Student: How does this starting minibinder sit on its target, a bacterial AB hydrolase-1 domain-containing protein?

Target: MNFSFVHAPHSTASPVLFLPGWGFDGRMAPLFHLFPGRTIILPDSFVNPPELEKDLSAFVRRHGVMISIVGWSMGAQLGLDFTRSHPELVERLTLVSMRRRWPPEEIGAIRMGLQEGPGDFMRGFYRKCFLGYKQEYRQFVARLEDDYLQRLDLGILAAGLDYLAQFRFSSPVTVDVPISVLHGRKDVVAPFAEMVRLPAMECHVVSHGGHMVLLDRMR

Starting binder: MKEPYRLSREQLESNFSRLLRRIIRILKNGGGSKGSIERVRNLLAMLLRLMKRYERRFAKERR

Co-folded model of the target and the binder:
Amino acid sequence: MNFSFVHAPHSTASPVLFLPGWGFDGRMAPLFHLFPGRTIILPDSFVNPPELEKDLSAFVRRHGVMISIVGWSMGAQLGLDFTRSHPELVERLTLVSMRRRWPPEEIGAIRMGLQEGPGDFMRGFYRKCFLGYKQEYRQFVARLEDDYLQRLDLGILAAGLDYLAQFRFSSPVTVDVPISVLHGRKDVVAPFAEMVRLPAMECHVVSHGGHMVLLDRMR
Amino acid sequence: MKEPYRLSREQLESNFSRLLRRIIRILKNGGGSKGSIERVRNLLAMLLRLMKRYERRFAKERR
């Protein structure tokens, strides 16, 4: 996996590494103007869970920078795992729309949908992710969706599903890294009942927010 | 050709400060554990690499 900087030359805060969710890449950040005023690190492709820890740690060490992580959906789970393995590289971690676990039957249904028609399935998945964000959904369809569908890698998508099927949130998280949680109460992809809660975590719930709650708080 | 980015002098110096503060915190909290020492070693290696970059980029600008 490769990563790129988007510079904010007047900011001295740590760069924000944005980890997008399953089926998304880093271009969500410039499309929706995420993290204004911050230097941002973005993955150049869809996140491949087996490659992330090695390639990200190598990138961070090569550039000699300490990072803050904002992980969205699957990216939140990956960001937590990375922070547990490399707490010295991370200044701050924000977990956005993170689900505690993915039921095997839901993962199975996704695998079947991909087998039947990956393009049609992913269109429906993207629409579901944008429920409650009609204007942003139209922007996504107009600017990114067709390219995402042309660039789908079924191997990377399957690796993501394998990761989600095995992921379990467990406590305590005892790393010396501040952790914040952001979650939408109306999230249909990561239901509110599955929101991550820990005593040491600062939790922010957006009552009208969906799976794209990062658009409510990080623009 | 690598990624077209360059941290400013101020950004590099701020990153130095963050790395140094993290090293001090690990030493104070870790009690000399094997994991803490390894993490400090990794941060020191990053600092050394960053110092060499700082020197190369800004040495010609100093008197």

Tutor: It uses a loop and two helices. The loop lies along target F5 and H7. The first helix hydrogen-bonds to exposed target backbone, including T12, G64 and M66. On the second, binder R39 pairs with target E88, and binder M46 nestles among target R61, G64, V65 and L89. All structures and outcomes here are a model's predictions, not laboratory measurements.

Student: What happens if the binder gets R to Y at position 25 and M to V at position 46?

Tutor: The predicted effect is strongly negative. The mutant has no reliable placement on the target. These swaps remove the salt bridge to target D176 and shorten a well-nestled side chain, and this mutant alone cannot separate the two.

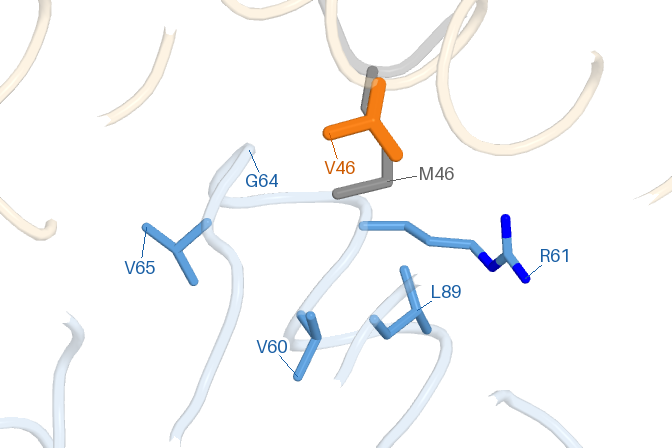
M to V at position 46 near target R61, G64, V65 and L89, with the old side chain gray, the new one orange and target residues blue. Throughout, dashed lines are the polar contacts of just the one model drawn; the text counts only contacts that most of the models share.

Student: What about R to E at both positions 18 and 53?

Tutor: Predicted binding is much weaker. The arginines donate hydrogen bonds to the backbone of target T12 and H63, which glutamates cannot do. The binder shifts, its E18 only grazing target E91 and P178 and its E53 finding no lasting partner. Either swap could be responsible.

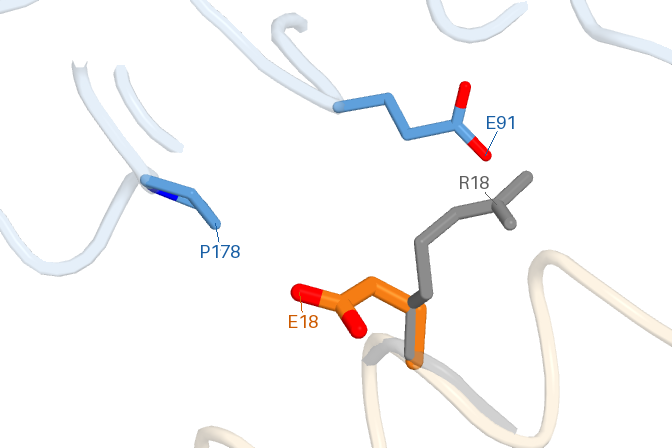
R to E at position 18 near target E91 and P178, with the old binder overlaid on the new pose.

Student: And M to V at position 46 alone?

Tutor: It scores far below the starting design, which is still the current lead. Again the model cannot settle on a pose. Short, branched valine probably cannot fill the space that flexible methionine occupies between target R61, V65 and L89.

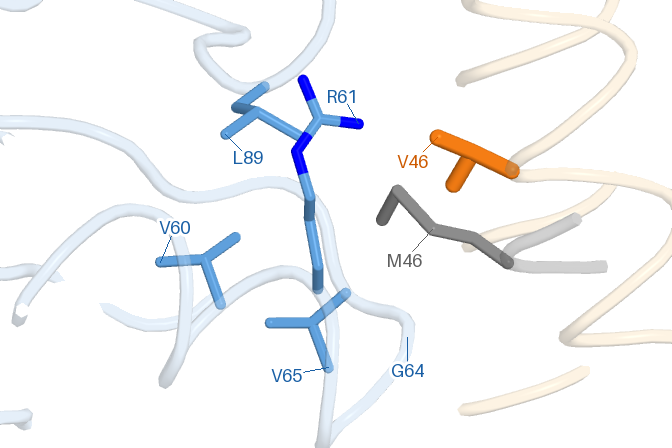
M to V at position 46 beside target V60, R61, G64, V65 and L89.

Student: How does R to K at position 18 fare?

Tutor: It is predicted to diminish binding. Lysine keeps the hydrogen bond to target T12 and gains a salt bridge with target E91, but leaves target S14. The contacts don't readily explain the drop, though arginine's broader tip may fit this loop better.

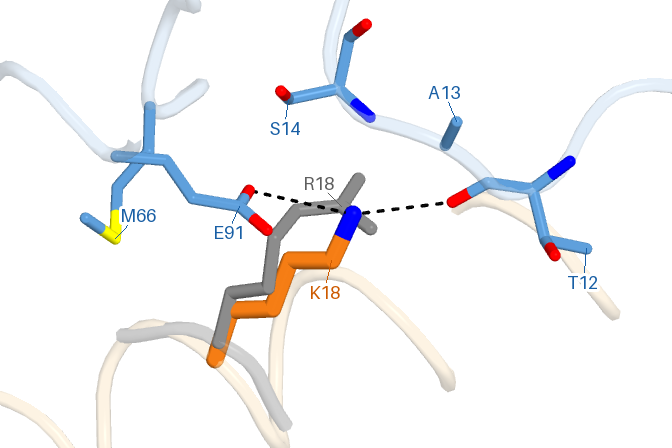
R to K at position 18 with target T12, S14 and E91.

Student: Suppose we combine R to K at position 18, R to S at 22, L to M at 50 and R to N at 53?

Tutor: That mutant scores far below the current lead. No dependable pose emerges. It replaces three arginines that bond to target backbone, including binder R22, which reaches target P87 and V90, but no single swap can be blamed.

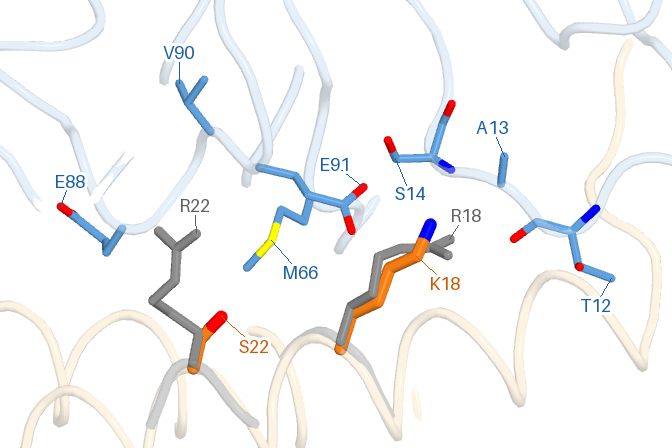
R to S at position 22 and R to K at 18, overlaid on the earlier pose near target T12, M66, V90 and E91.

Student: What do K to R at position 2 and Y to F at position 5 do?

Tutor: The predicted effect is positive, and this becomes the current lead. Binder position 2 has no stable contact either way. The new phenylalanine keeps tyrosine's contacts with target F5 and H7 and adds target T39. Dropping the hydroxyl may let the ring settle closer, though neither swap is tested alone.

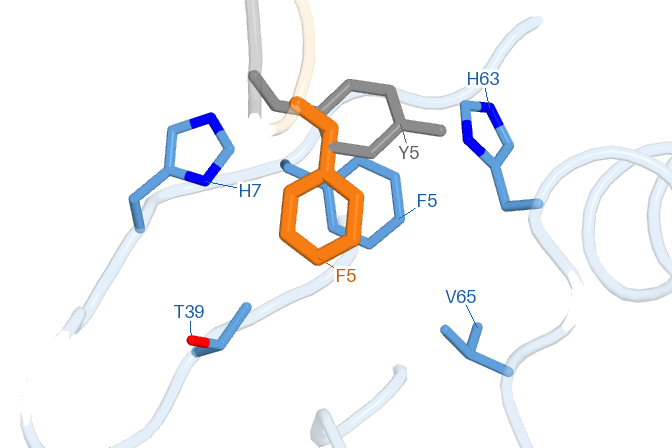
Y to F at binder position 5 against target F5, H7 and T39.

Student: What about L to I at position 19?

Tutor: Predicted binding is essentially unchanged, so the current lead stays. Leucine rests against target M66, while the equally greasy isoleucine just brushes target G64 and M66. The looser contact seems to cost little.

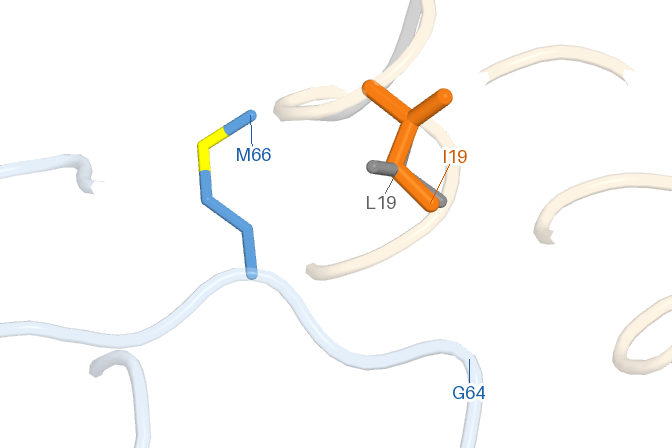
L to I at position 19 beside target G64 and M66.

Student: And L to I at position 19 with N to K at 29, G to E at 35 and N to T at 42?

Tutor: Together they are predicted to boost binding, and all four enter the current lead. Where asparagine only skims target D176, binder K29 forms a salt bridge. Binder T42 sits more firmly against target R61, I19 meets target M66, and E35 has no regular partner. Binder R18 also gains a salt bridge with target E91. The added charge pairs plausibly help, but the credit belongs to the set.

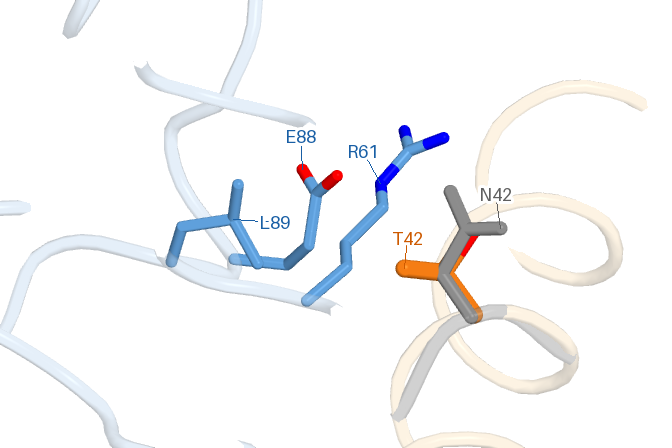
N to T at position 42 near target R61, E88 and L89.

Student: How about R to N at position 6, E to L at 10, I to Q at 19 and M to I at 46?

Tutor: Predicted binding is far weaker. The binder's placement becomes uncertain. Positions 6 and 10 make only glancing contacts in the current lead, so I suspect the polar glutamine facing target M66 or the branched residue at 46, without being able to isolate either.

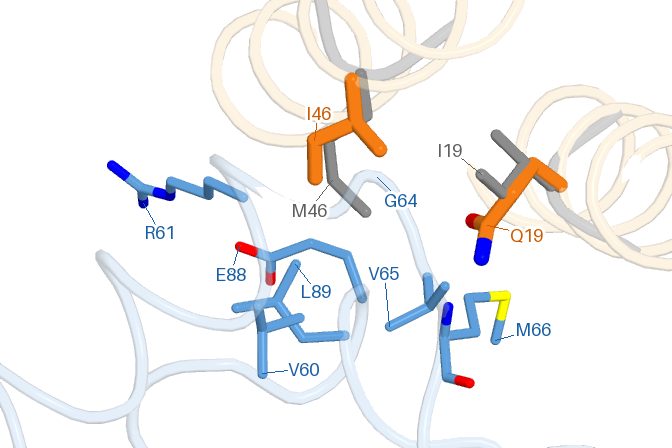
M to I at position 46 and I to Q at 19, overlaid on the earlier pose near target R61, V65, M66 and L89.

Student: What does L to N at position 50 do?

Tutor: This mutant scores above the current lead and replaces it. Leucine merely leans on target G64. Asparagine keeps that contact and hydrogen-bonds to the backbone of target H63 and G64, so its amide probably satisfies polar groups that leucine cannot. Binder R18 also picks up target A13.

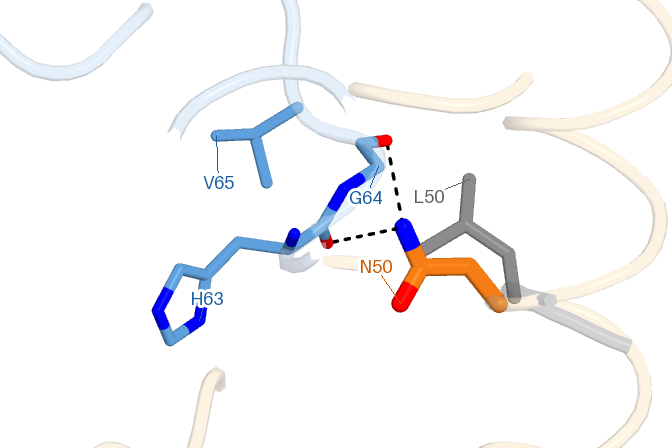
L to N at position 50 with target H63, G64 and V65.

Student: What does M to V at position 46 do in this background?

Tutor: It is predicted to diminish binding sharply. A pose survives, with valine touching target R61 and G64 but no longer V65 or L89. Binder I19 also loses target M66, and binder N50 its bond to target H63, suggesting that methionine steadies its neighbours.

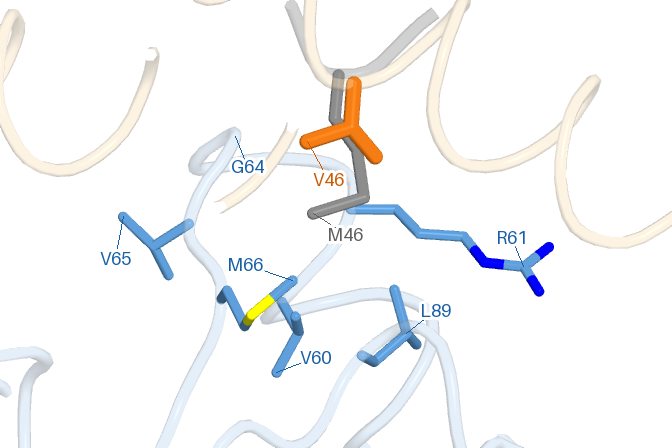
M to V at position 46 among target R61, G64, V65, M66 and L89.

Student: And S to T at position 8 together with M to V at position 46?

Tutor: The predicted effect is negative, though less severe than with valine alone. Threonine rests on target P9, which serine hardly reaches, and that may compensate in part. Valine still misses target V65 and L89.

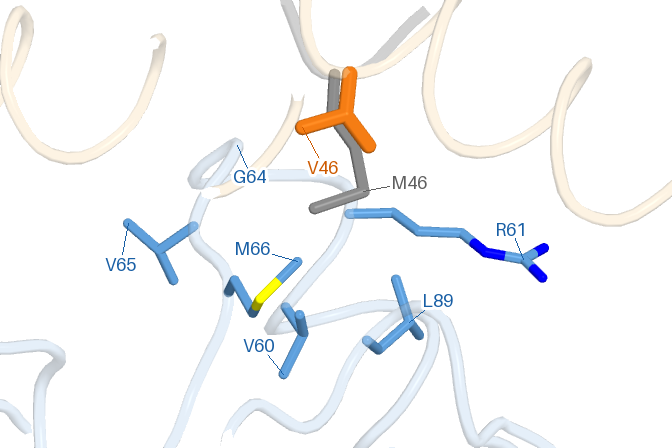
M to V at position 46 near target V60, R61, G64, V65 and L89.

Student: What about P to E at position 4 with R to Y at position 25?

Tutor: It scores about level with the current lead, which stays. Position 4 has no persistent contact before or after. Tyrosine lies against target D176 but gives up arginine's salt bridge and backbone hydrogen bond there. Binder K29, the other partner of that aspartate, may make the loss tolerable.

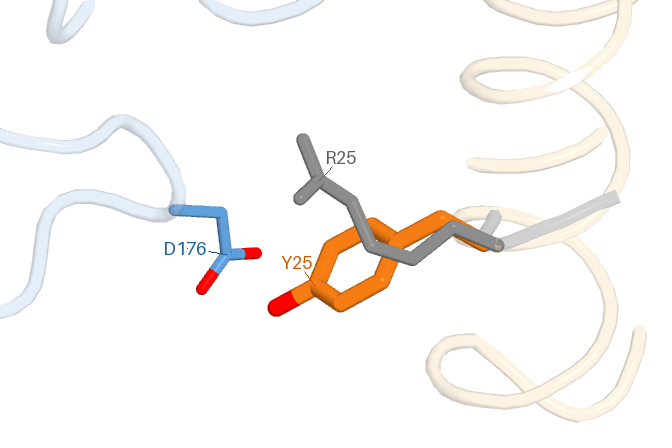
R to Y at position 25 beside target D176.

Student: How does N to Q at position 15 fare?

Tutor: The predicted effect is neutral, and the swap is not kept. The longer amide still touches target V65 and bonds to the backbone of target M66. It loses the bond to target G64, and binder N50 loses its bond to target H63, apparently at little cost.

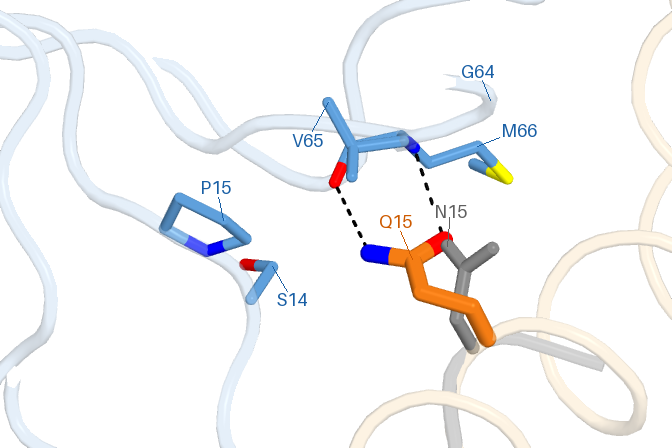
N to Q at position 15 near target G64, V65 and M66.

Student: And R to E at position 22?

Tutor: Predicted binding is much weaker. Glutamate still touches target M66 but loses arginine's hydrogen bonds to the backbone of target P87 and V90. It also brings negative charge against target E88, so repulsion probably adds to the loss.

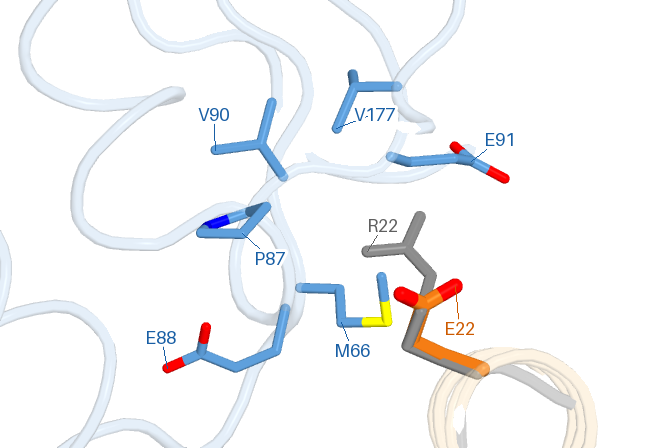
R to E at position 22 with target M66, P87, E88 and V90.

Student: What about N to Q at position 15 plus M to V at position 46?

Tutor: The pair scores far below the current lead. Glutamine keeps its bond to target M66, but valine touches only target G64. Since the glutamine swap alone is neutral and the valine swap alone is costly, valine is the likely cause.

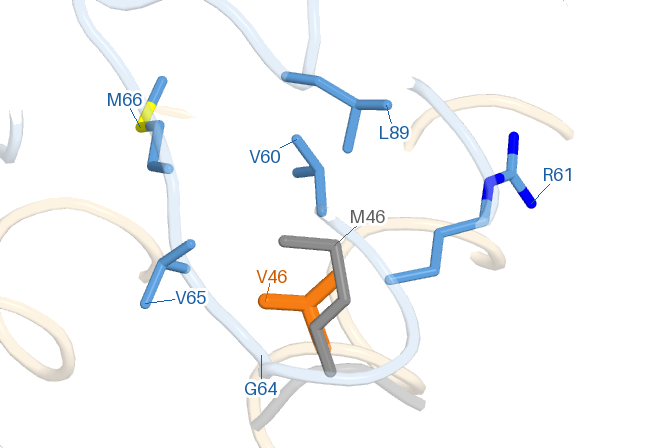
M to V at position 46 beside target R61, G64, V65 and L89.

Student: Which design comes out best overall?

Tutor: The one carrying K to R at position 2, Y to F at 5, L to I at 19, N to K at 29, G to E at 35, N to T at 42 and L to N at 50. Its predicted binding is far stronger than the start's, and its interface is modelled with confidence.

Final binder: MREPFRLSREQLESNFSRILRRIIRILKKGGGSKESIERVRTLLAMLLRNMKRYERRFAKERR

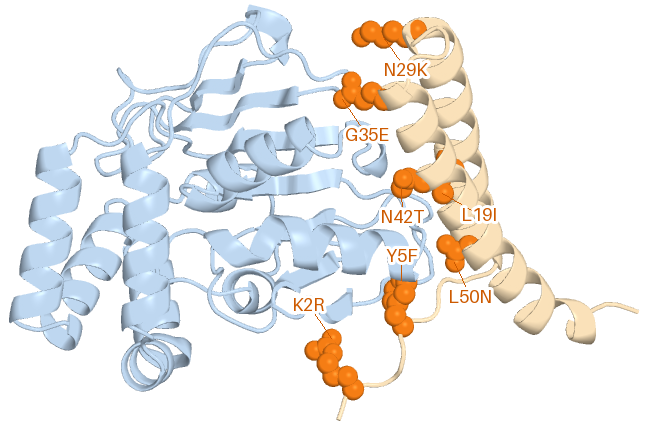
The whole final complex, with the target pale blue, the binder pale orange and side chains that differ from the start as orange spheres.

Student: So what does this target want from a binder?

Tutor: The predictions favor methionine at binder position 46, reaching target V65 and L89, with hydrogen-bond donors facing the target's exposed backbone. That means arginine at 22 for target P87 and V90, arginine at 18 for target T12, asparagine at 50 for target H63 and G64, and either amide at 15 for target M66.

With less direct evidence, they favor phenylalanine at binder position 5, leucine or isoleucine at 19, arginine at 53, and positive side chains at 29 and 39 for target D176 and E88. Position 25 looks more forgiving. They argue against valine at 46, glutamate at 22 and lysine at 18, and cast doubt on isoleucine at 46 and on making both 18 and 53 acidic.